The target was a DNA-binding domain protein from an unclassified virus of the class Caudoviricetes, and the binder was a 125-residue nanobody, numbered sequentially rather than by an antibody scheme.

Target sequence: MFFIIHGAIVYLIETKRDLEMNIGKSISVACAMRTKTRGELAECLGVNKQTVSNWSQGHTSPKPFQMELIAAFFGMKTSEFIALGEDE

Starting nanobody: DVQLVESGGGLVQPGGSLRLSCAASGRTISSYTTGWFRQAPGKEREFVVAITSNGNTLDAVSLEGRFTISRDNAKNTVYLQINSLRPEDTAVYYCASEGPEYDSGGTTLWGPLYWGQGTLVTVSS

Predicted structure:
Amino acid sequence: MFFIIHGAIVYLIETKRDLEMNIGKSISVACAMRTKTRGELAECLGVNKQTVSNWSQGHTSPKPFQMELIAAFFGMKTSEFIALGEDE
Amino acid sequence: DVQLVESGGGLVQPGGSLRLSCAASGRTISSYTTGWFRQAPGKEREFVVAITSNGNTLDAVSLEGRFTISRDNAKNTVYLQINSLRPEDTAVYYCASEGPEYDSGGTTLWGPLYWGQGTLVTVSS
């Protein structure tokens, strides 16, 4: 479970935005690490390029099932993929 | 209504192979992403493999390529071929297909998916 947060009102809204930016960073980092383009990811998943661009920019977030597919595309566990975008 | 019915589970010996089937009704399965998940006793359900609407396959990196998904559009059926079976592959295997954009329950780890009832695979040690 990308269980981040359950139940809290305001806290969930702010945390969701942070997660969307982190996942966007994860995509950018993974593309660089694996020498893949956003276009290749879009083609593999059957989504349009603008969808992947929106994920990368943090405008939207992939759904949990899509996160499994993205991680699989990059040859990573989902937890490892998510960690790429986390700040220290 | 979308329904998914898994079959083909059973007791197998280590090193064996098994083919699971997921017969779908209520939608044309080739128009959606369909995948296989599994849940071993006491563990969370985990992703195994998926086939997208455009025919690309994606498998969980930890499963070492032993799991192959395929689709027979004429039978509206998705298959899971499991090779080189190991005792740790013992689990209930679930077929899942892309669901509606939202579900009434809000948030789930796997998003809104249609699920089958599961089929048990037991690999004897």

The site combined a largely hydrophobic helical surface (Cys44, Leu45, Phe65, Leu69, Ala72 and Phe73) with a more polar rim. In the starting model, the nanobody's Thr33, Phe37, Phe47, Ala50 and Leu113 gathered around target Phe65, while CDR2 lay along target residues 43 to 45. Every structure and every judgment of binding here came from computation, not experiment.

## Round 1: positions 54 and 58

Asn54Thr/Leu58Trp decreased predicted affinity. In CDR2, Asn54 had hydrogen-bonded to the backbone of target Glu43, and Leu58 had rested against target Cys44, Leu69, Ala72 and Phe73. The variant could not be placed reliably, so a lost hydrogen bond and an oversized ring were both possible causes.

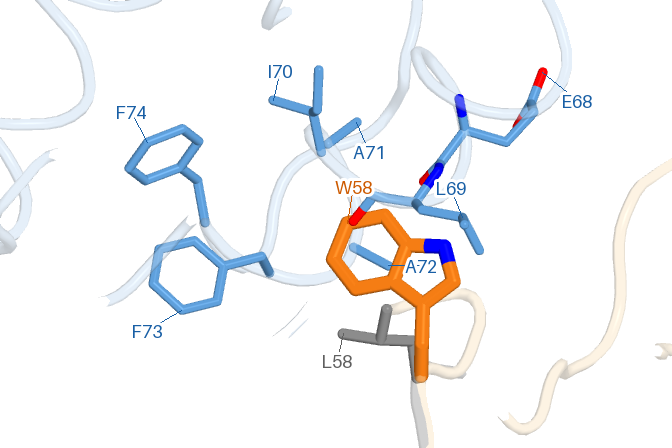
Leu58Trp overlaid on the earlier pose near target Leu69, Ala72 and Phe73, with the old side chain gray, the new one orange and target residues blue. Throughout, dashed lines are the polar contacts of just the one model drawn; some don't hold up in repeat predictions, and the text doesn't count them.

## Round 2: position 52

With Thr52Phe in CDR2, the modelled interface deteriorated sharply. The small threonine had lain against target Leu45. No dependable pose emerged for phenylalanine, perhaps because its ring lacked room.

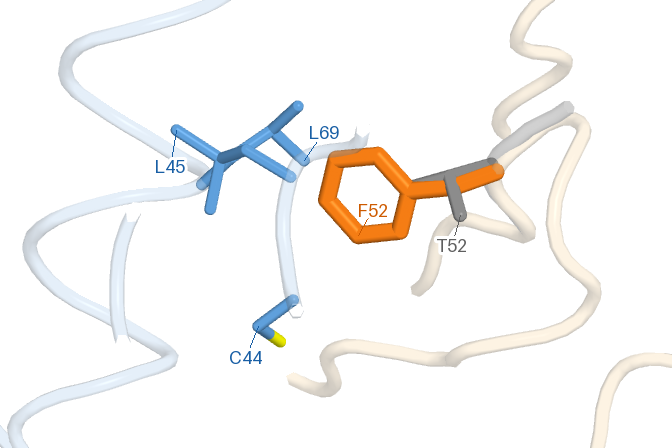
Thr52Phe overlaid on the earlier pose beside target Cys44, Leu45 and Leu69.

## Round 3: position 58

Leu58Arg was expected to be a weaker binder. Its placement was uncertain, but a charged side chain would plausibly suit the hydrophobic patch around target Leu69 and Phe73 less well than leucine.

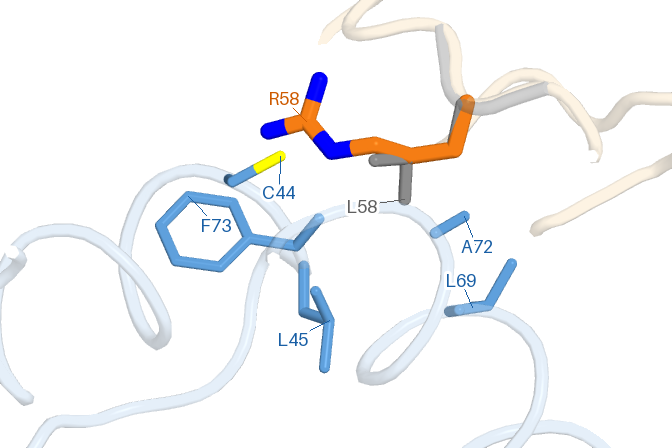
Leu58Arg overlaid on the earlier pose near target Cys44, Leu69, Ala72 and Phe73.

## Round 4: positions 59 and 113

Predicted affinity fell with Asp59Val/Leu113Trp. Asp59 in CDR2 had only grazed target Ala72, whereas Leu113 in CDR3 had leaned on target Phe65. Crowding by tryptophan was conceivable, but the unresolved pose left the cause open.

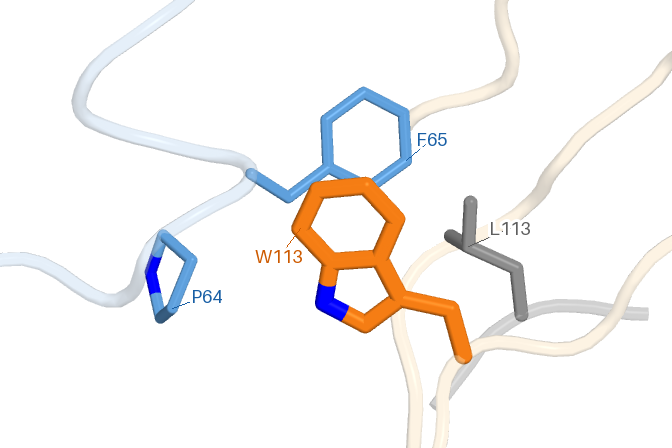
Leu113Trp beside target Pro64 and Phe65.

## Round 5: position 98

Glu98Val improved the modelled interface and became the working design. The CDR3 glutamate had made no lasting contact, whereas valine packed against target Phe65, probably a better neighbour for that ring than a carboxylate. The pose also shifted, bringing the nanobody's Thr108 against target Val47.

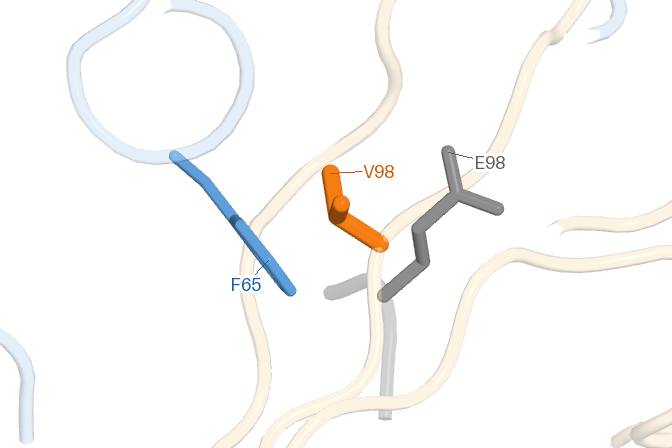
Glu98Val beside target Phe65.

## Round 6: positions 58 and 108

Leu58Ile/Thr108Ser greatly decreased predicted affinity. Leu58 had covered the hydrophobic patch, and Thr108 in CDR3 had touched target Val47 and hydrogen-bonded to target Asn48. Both substitutions were conservative, yet the variant had no trustworthy pose.

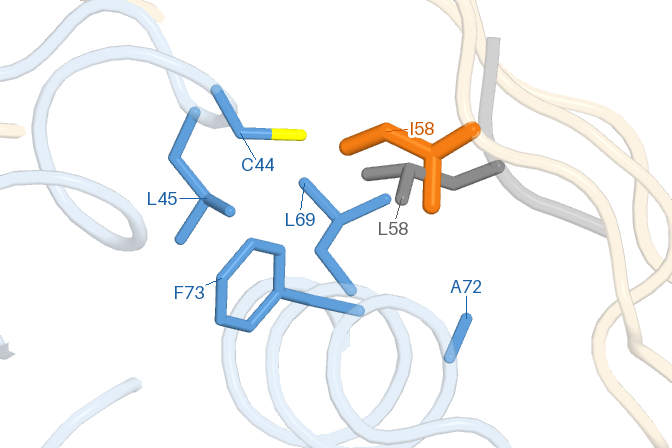
Leu58Ile near target Cys44, Leu45, Leu69, Ala72 and Phe73.

## Round 7: position 108

Thr108Ser alone left predicted affinity essentially unchanged, and threonine was retained. Serine kept neither contact with target Val47 and Asn48, so these appeared dispensable. This pointed to Leu58Ile as the main liability in round 6, perhaps because a β-branched side chain fitted the patch poorly.

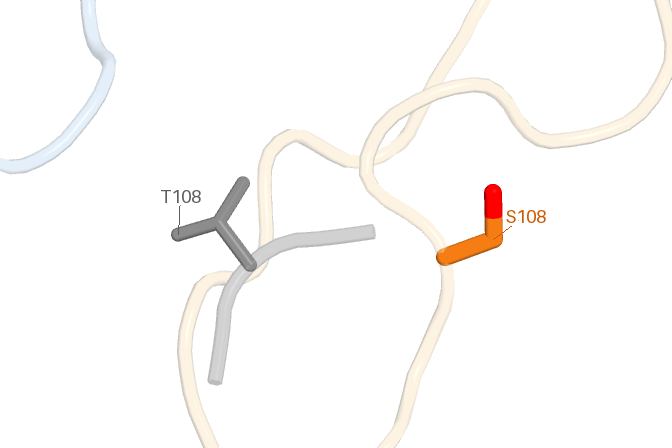
Thr108Ser with the old binder overlaid on the new pose and no target residue close enough to draw.

## Round 8: positions 107 and 108

Predicted affinity increased with Thr107Asn/Thr108Asp, and both mutations entered the working design. In CDR3, residue 107 went from brushing target Asn48 to brushing target Asn54, and residue 108 exchanged target Val47 and Asn48 for Thr51. The nanobody's Tyr102 also settled against target Asn48. The loop seemed to sit better on this polar rim, though neither mutation could be credited alone.

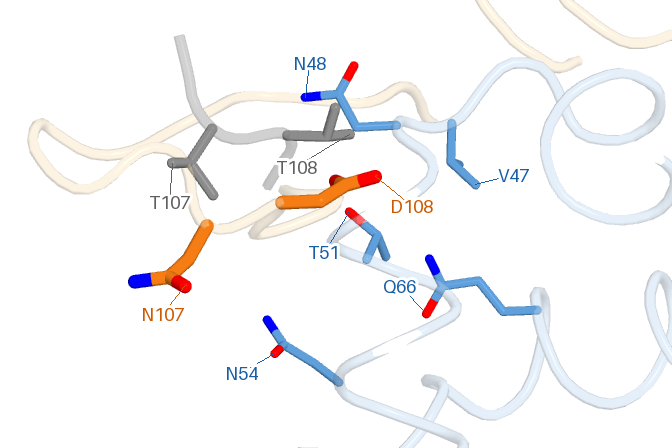
Thr107Asn/Thr108Asp among target Val47, Asn48, Thr51, Asn54 and Gln66.

## Round 9: positions 33 and 56

Thr33Val/Asn56Val was expected to be a much weaker binder. Residue 33 in CDR1 moved from target Phe65 to Leu69. Residue 56 in CDR2 still touched target Cys44 but lost its hydrogen bond to that backbone. The nanobody's Thr52 traded target Leu45 for Cys44, and Tyr102 left target Asn48, suggesting a disturbance that spread beyond the mutated positions.

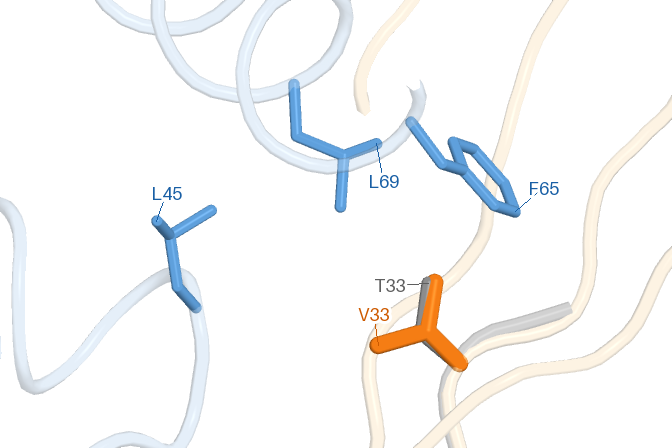
Thr33Val near target Leu45, Phe65 and Leu69, with the old binder overlaid on the new pose.

## Round 10: positions 33 and 35

The modelled interface deteriorated markedly with Thr33Ala/Gly35Ser. Both CDR1 positions had faced target Phe65, Thr33 closely and Gly35 marginally. Alanine may have left a gap, or serine may have intruded, but the pose was too uncertain to tell.

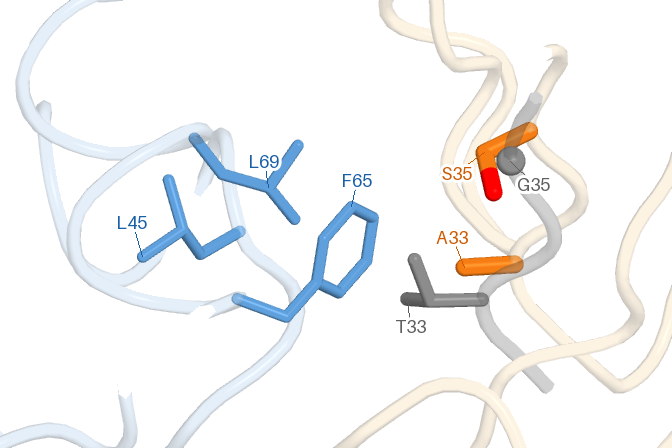
Thr33Ala/Gly35Ser near target Leu45, Phe65 and Leu69.

## Round 11: positions 54 and 102

Asn54Tyr/Tyr102Gln brought a large decrease in predicted affinity. The new Tyr54 lay against target Gly46 in place of the hydrogen bond to the target Glu43 backbone, and Gln102 in CDR3 did not keep tyrosine's contact with target Asn48. A new hydrogen bond from the nanobody's Asp108 to the Asn48 backbone apparently could not compensate.

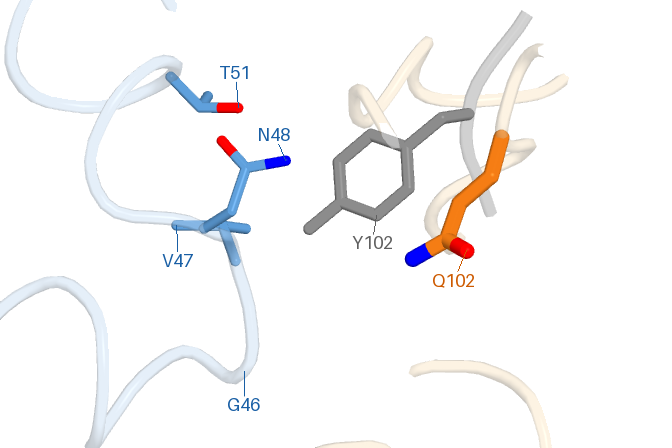
Tyr102Gln near target Gly46, Val47, Asn48 and Thr51.

## Round 12: positions 54 and 102

Asn54Tyr/Tyr102Thr was also expected to bind far more weakly than the working design. Tyr54 touched target Glu43 and Gly46 without the backbone hydrogen bond, and Thr102 made no steady contact. Because this round and the previous one gave up the same interactions, the two positions' contributions could not be separated.

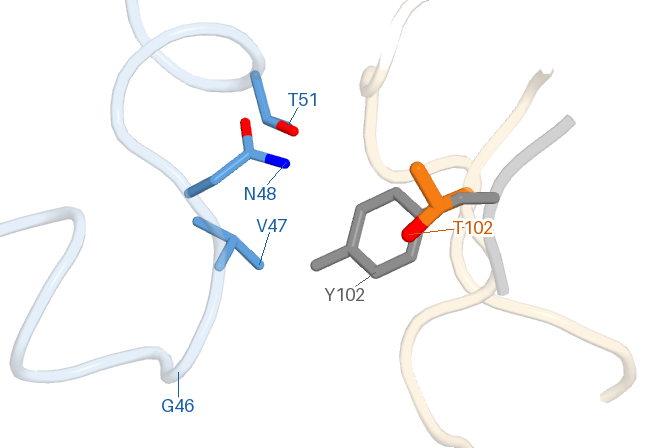
Tyr102Thr near target Gly46, Val47, Asn48 and Thr51.

## Round 13: positions 33 and 108

Predicted affinity dropped steeply with Thr33Trp/Asp108Leu. The pair put a bulky ring where threonine had met target Phe65, and a hydrocarbon where aspartate had met target Thr51. Either could have explained the failure to find a convincing pose.

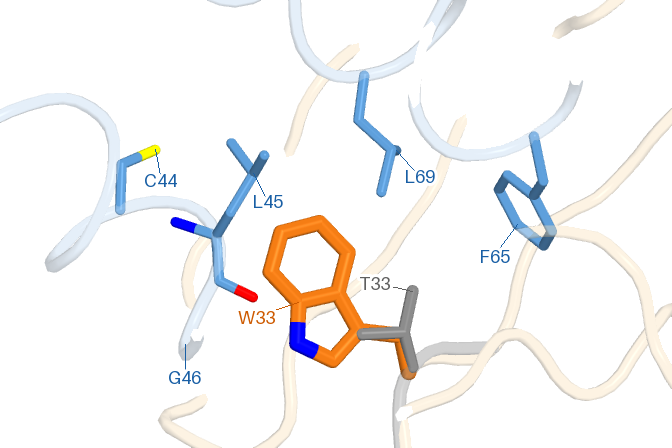
Thr33Trp overlaid on the earlier pose near target Leu45, Phe65 and Leu69.

## Round 14: position 110

Trp110Tyr made little difference to the modelled interface and was not adopted. The CDR3 tyrosine kept tryptophan's contacts with target Lys63 and Gln66 and added Phe65, while the nanobody's Asn107 gained a hydrogen bond to target Asn54. Either aromatic ring seemed adequate, and the extra contacts brought no clear benefit.

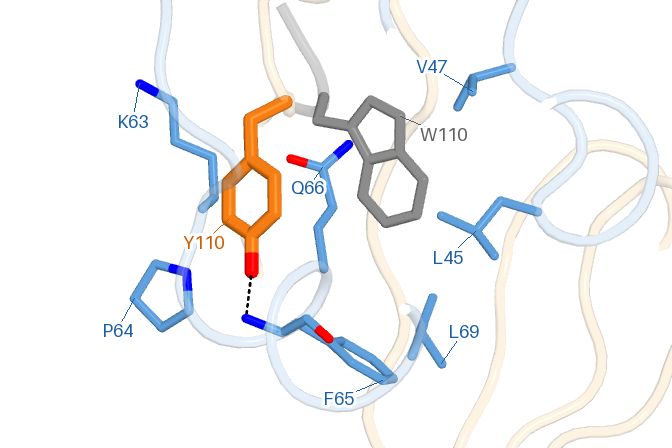
Trp110Tyr near target Lys63, Phe65 and Gln66.

## Round 15: position 108

Asp108Val alone severely decreased predicted affinity. Aspartate had lain against target Thr51, and the valine variant could not be positioned with confidence. Since threonine and serine had been tolerated in an earlier background, the position appeared to favor a polar side chain.

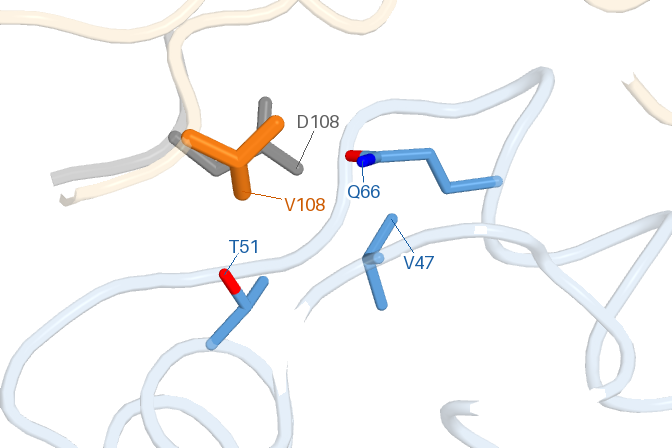
Asp108Val near target Val47, Thr51 and Gln66.

## Round 16: positions 53 and 56

Ser53Arg/Asn56Phe was expected to be a stronger binder and became the working design. In CDR2, Ser53 had scarcely reached target Gly46, whereas arginine packed against it and hydrogen-bonded to its backbone. Phe56 gave up the hydrogen bond to target Cys44 but covered both Glu43 and Cys44. The nanobody's Thr52 also gained contact with Cys44, and Asn107 bonded to target Asn54. Longer side chains probably covered this edge more fully, although their separate effects were unknown.

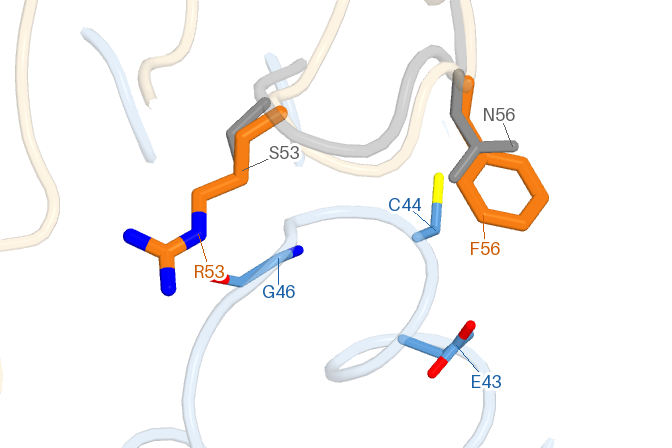
Ser53Arg/Asn56Phe beside target Glu43, Cys44 and Gly46.

## Round 17: position 112

Predicted affinity held roughly level with Pro112Asp, which was not carried forward. Neither residue at this CDR3 position engaged the target steadily, consistent with the neutral result.

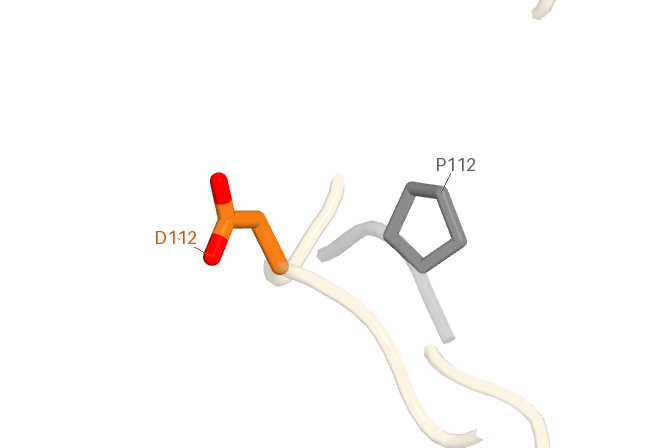
Pro112Asp with the old binder overlaid on the new pose and no target residue close enough to draw.

## The resulting design

The best design was that of round 16, carrying Ser53Arg/Asn56Phe/Glu98Val/Thr107Asn/Thr108Asp. Its predicted affinity was far above that of the starting nanobody, although the modelled interface was only moderately confident.

Final nanobody: DVQLVESGGGLVQPGGSLRLSCAASGRTISSYTTGWFRQAPGKEREFVVAITRNGFTLDAVSLEGRFTISRDNAKNTVYLQINSLRPEDTAVYYCASVGPEYDSGGNDLWGPLYWGQGTLVTVSS

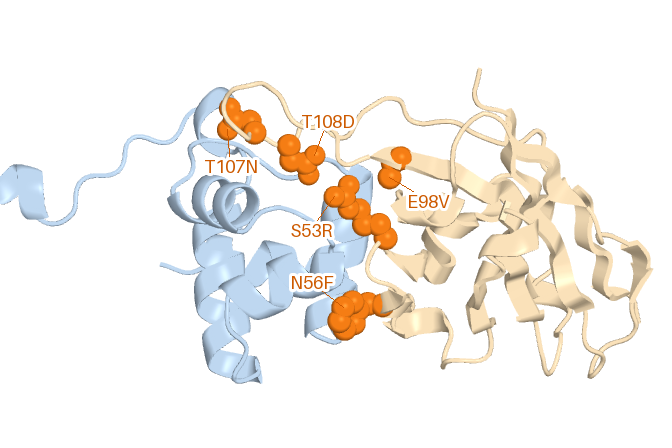
The final complex, with the target pale blue, the binder pale orange and side chains that differ from the start as orange spheres.

## What the target asked of a binder

The predictions favored a close, mostly nonpolar enclosure of target Phe65 by the nanobody's Thr33, Phe37, Phe47, Ala50 and Val98. On the adjoining hydrophobic patch they favored leucine at 58 over arginine and, by inference, isoleucine.

Along target residues 43 to 46, they favored backbone hydrogen bonds from the nanobody's Thr52, Arg53 and Asn54, with Phe56 packed alongside. At the polar rim, the favored CDR3 placed Tyr102 on target Asn48, Asn107 at target Asn54, Asp108 between target Thr51 and Gln66, and an aromatic residue at 110 against target Lys63 and Gln66.

The clearest changes to avoid were a bulky ring at 52, a charge at 58 and a hydrophobic residue at 108. Every variant that replaced the nanobody's Thr33, Asn54 or Tyr102 was also predicted to be weaker, but each carried a second mutation, so the case for keeping those residues was less certain.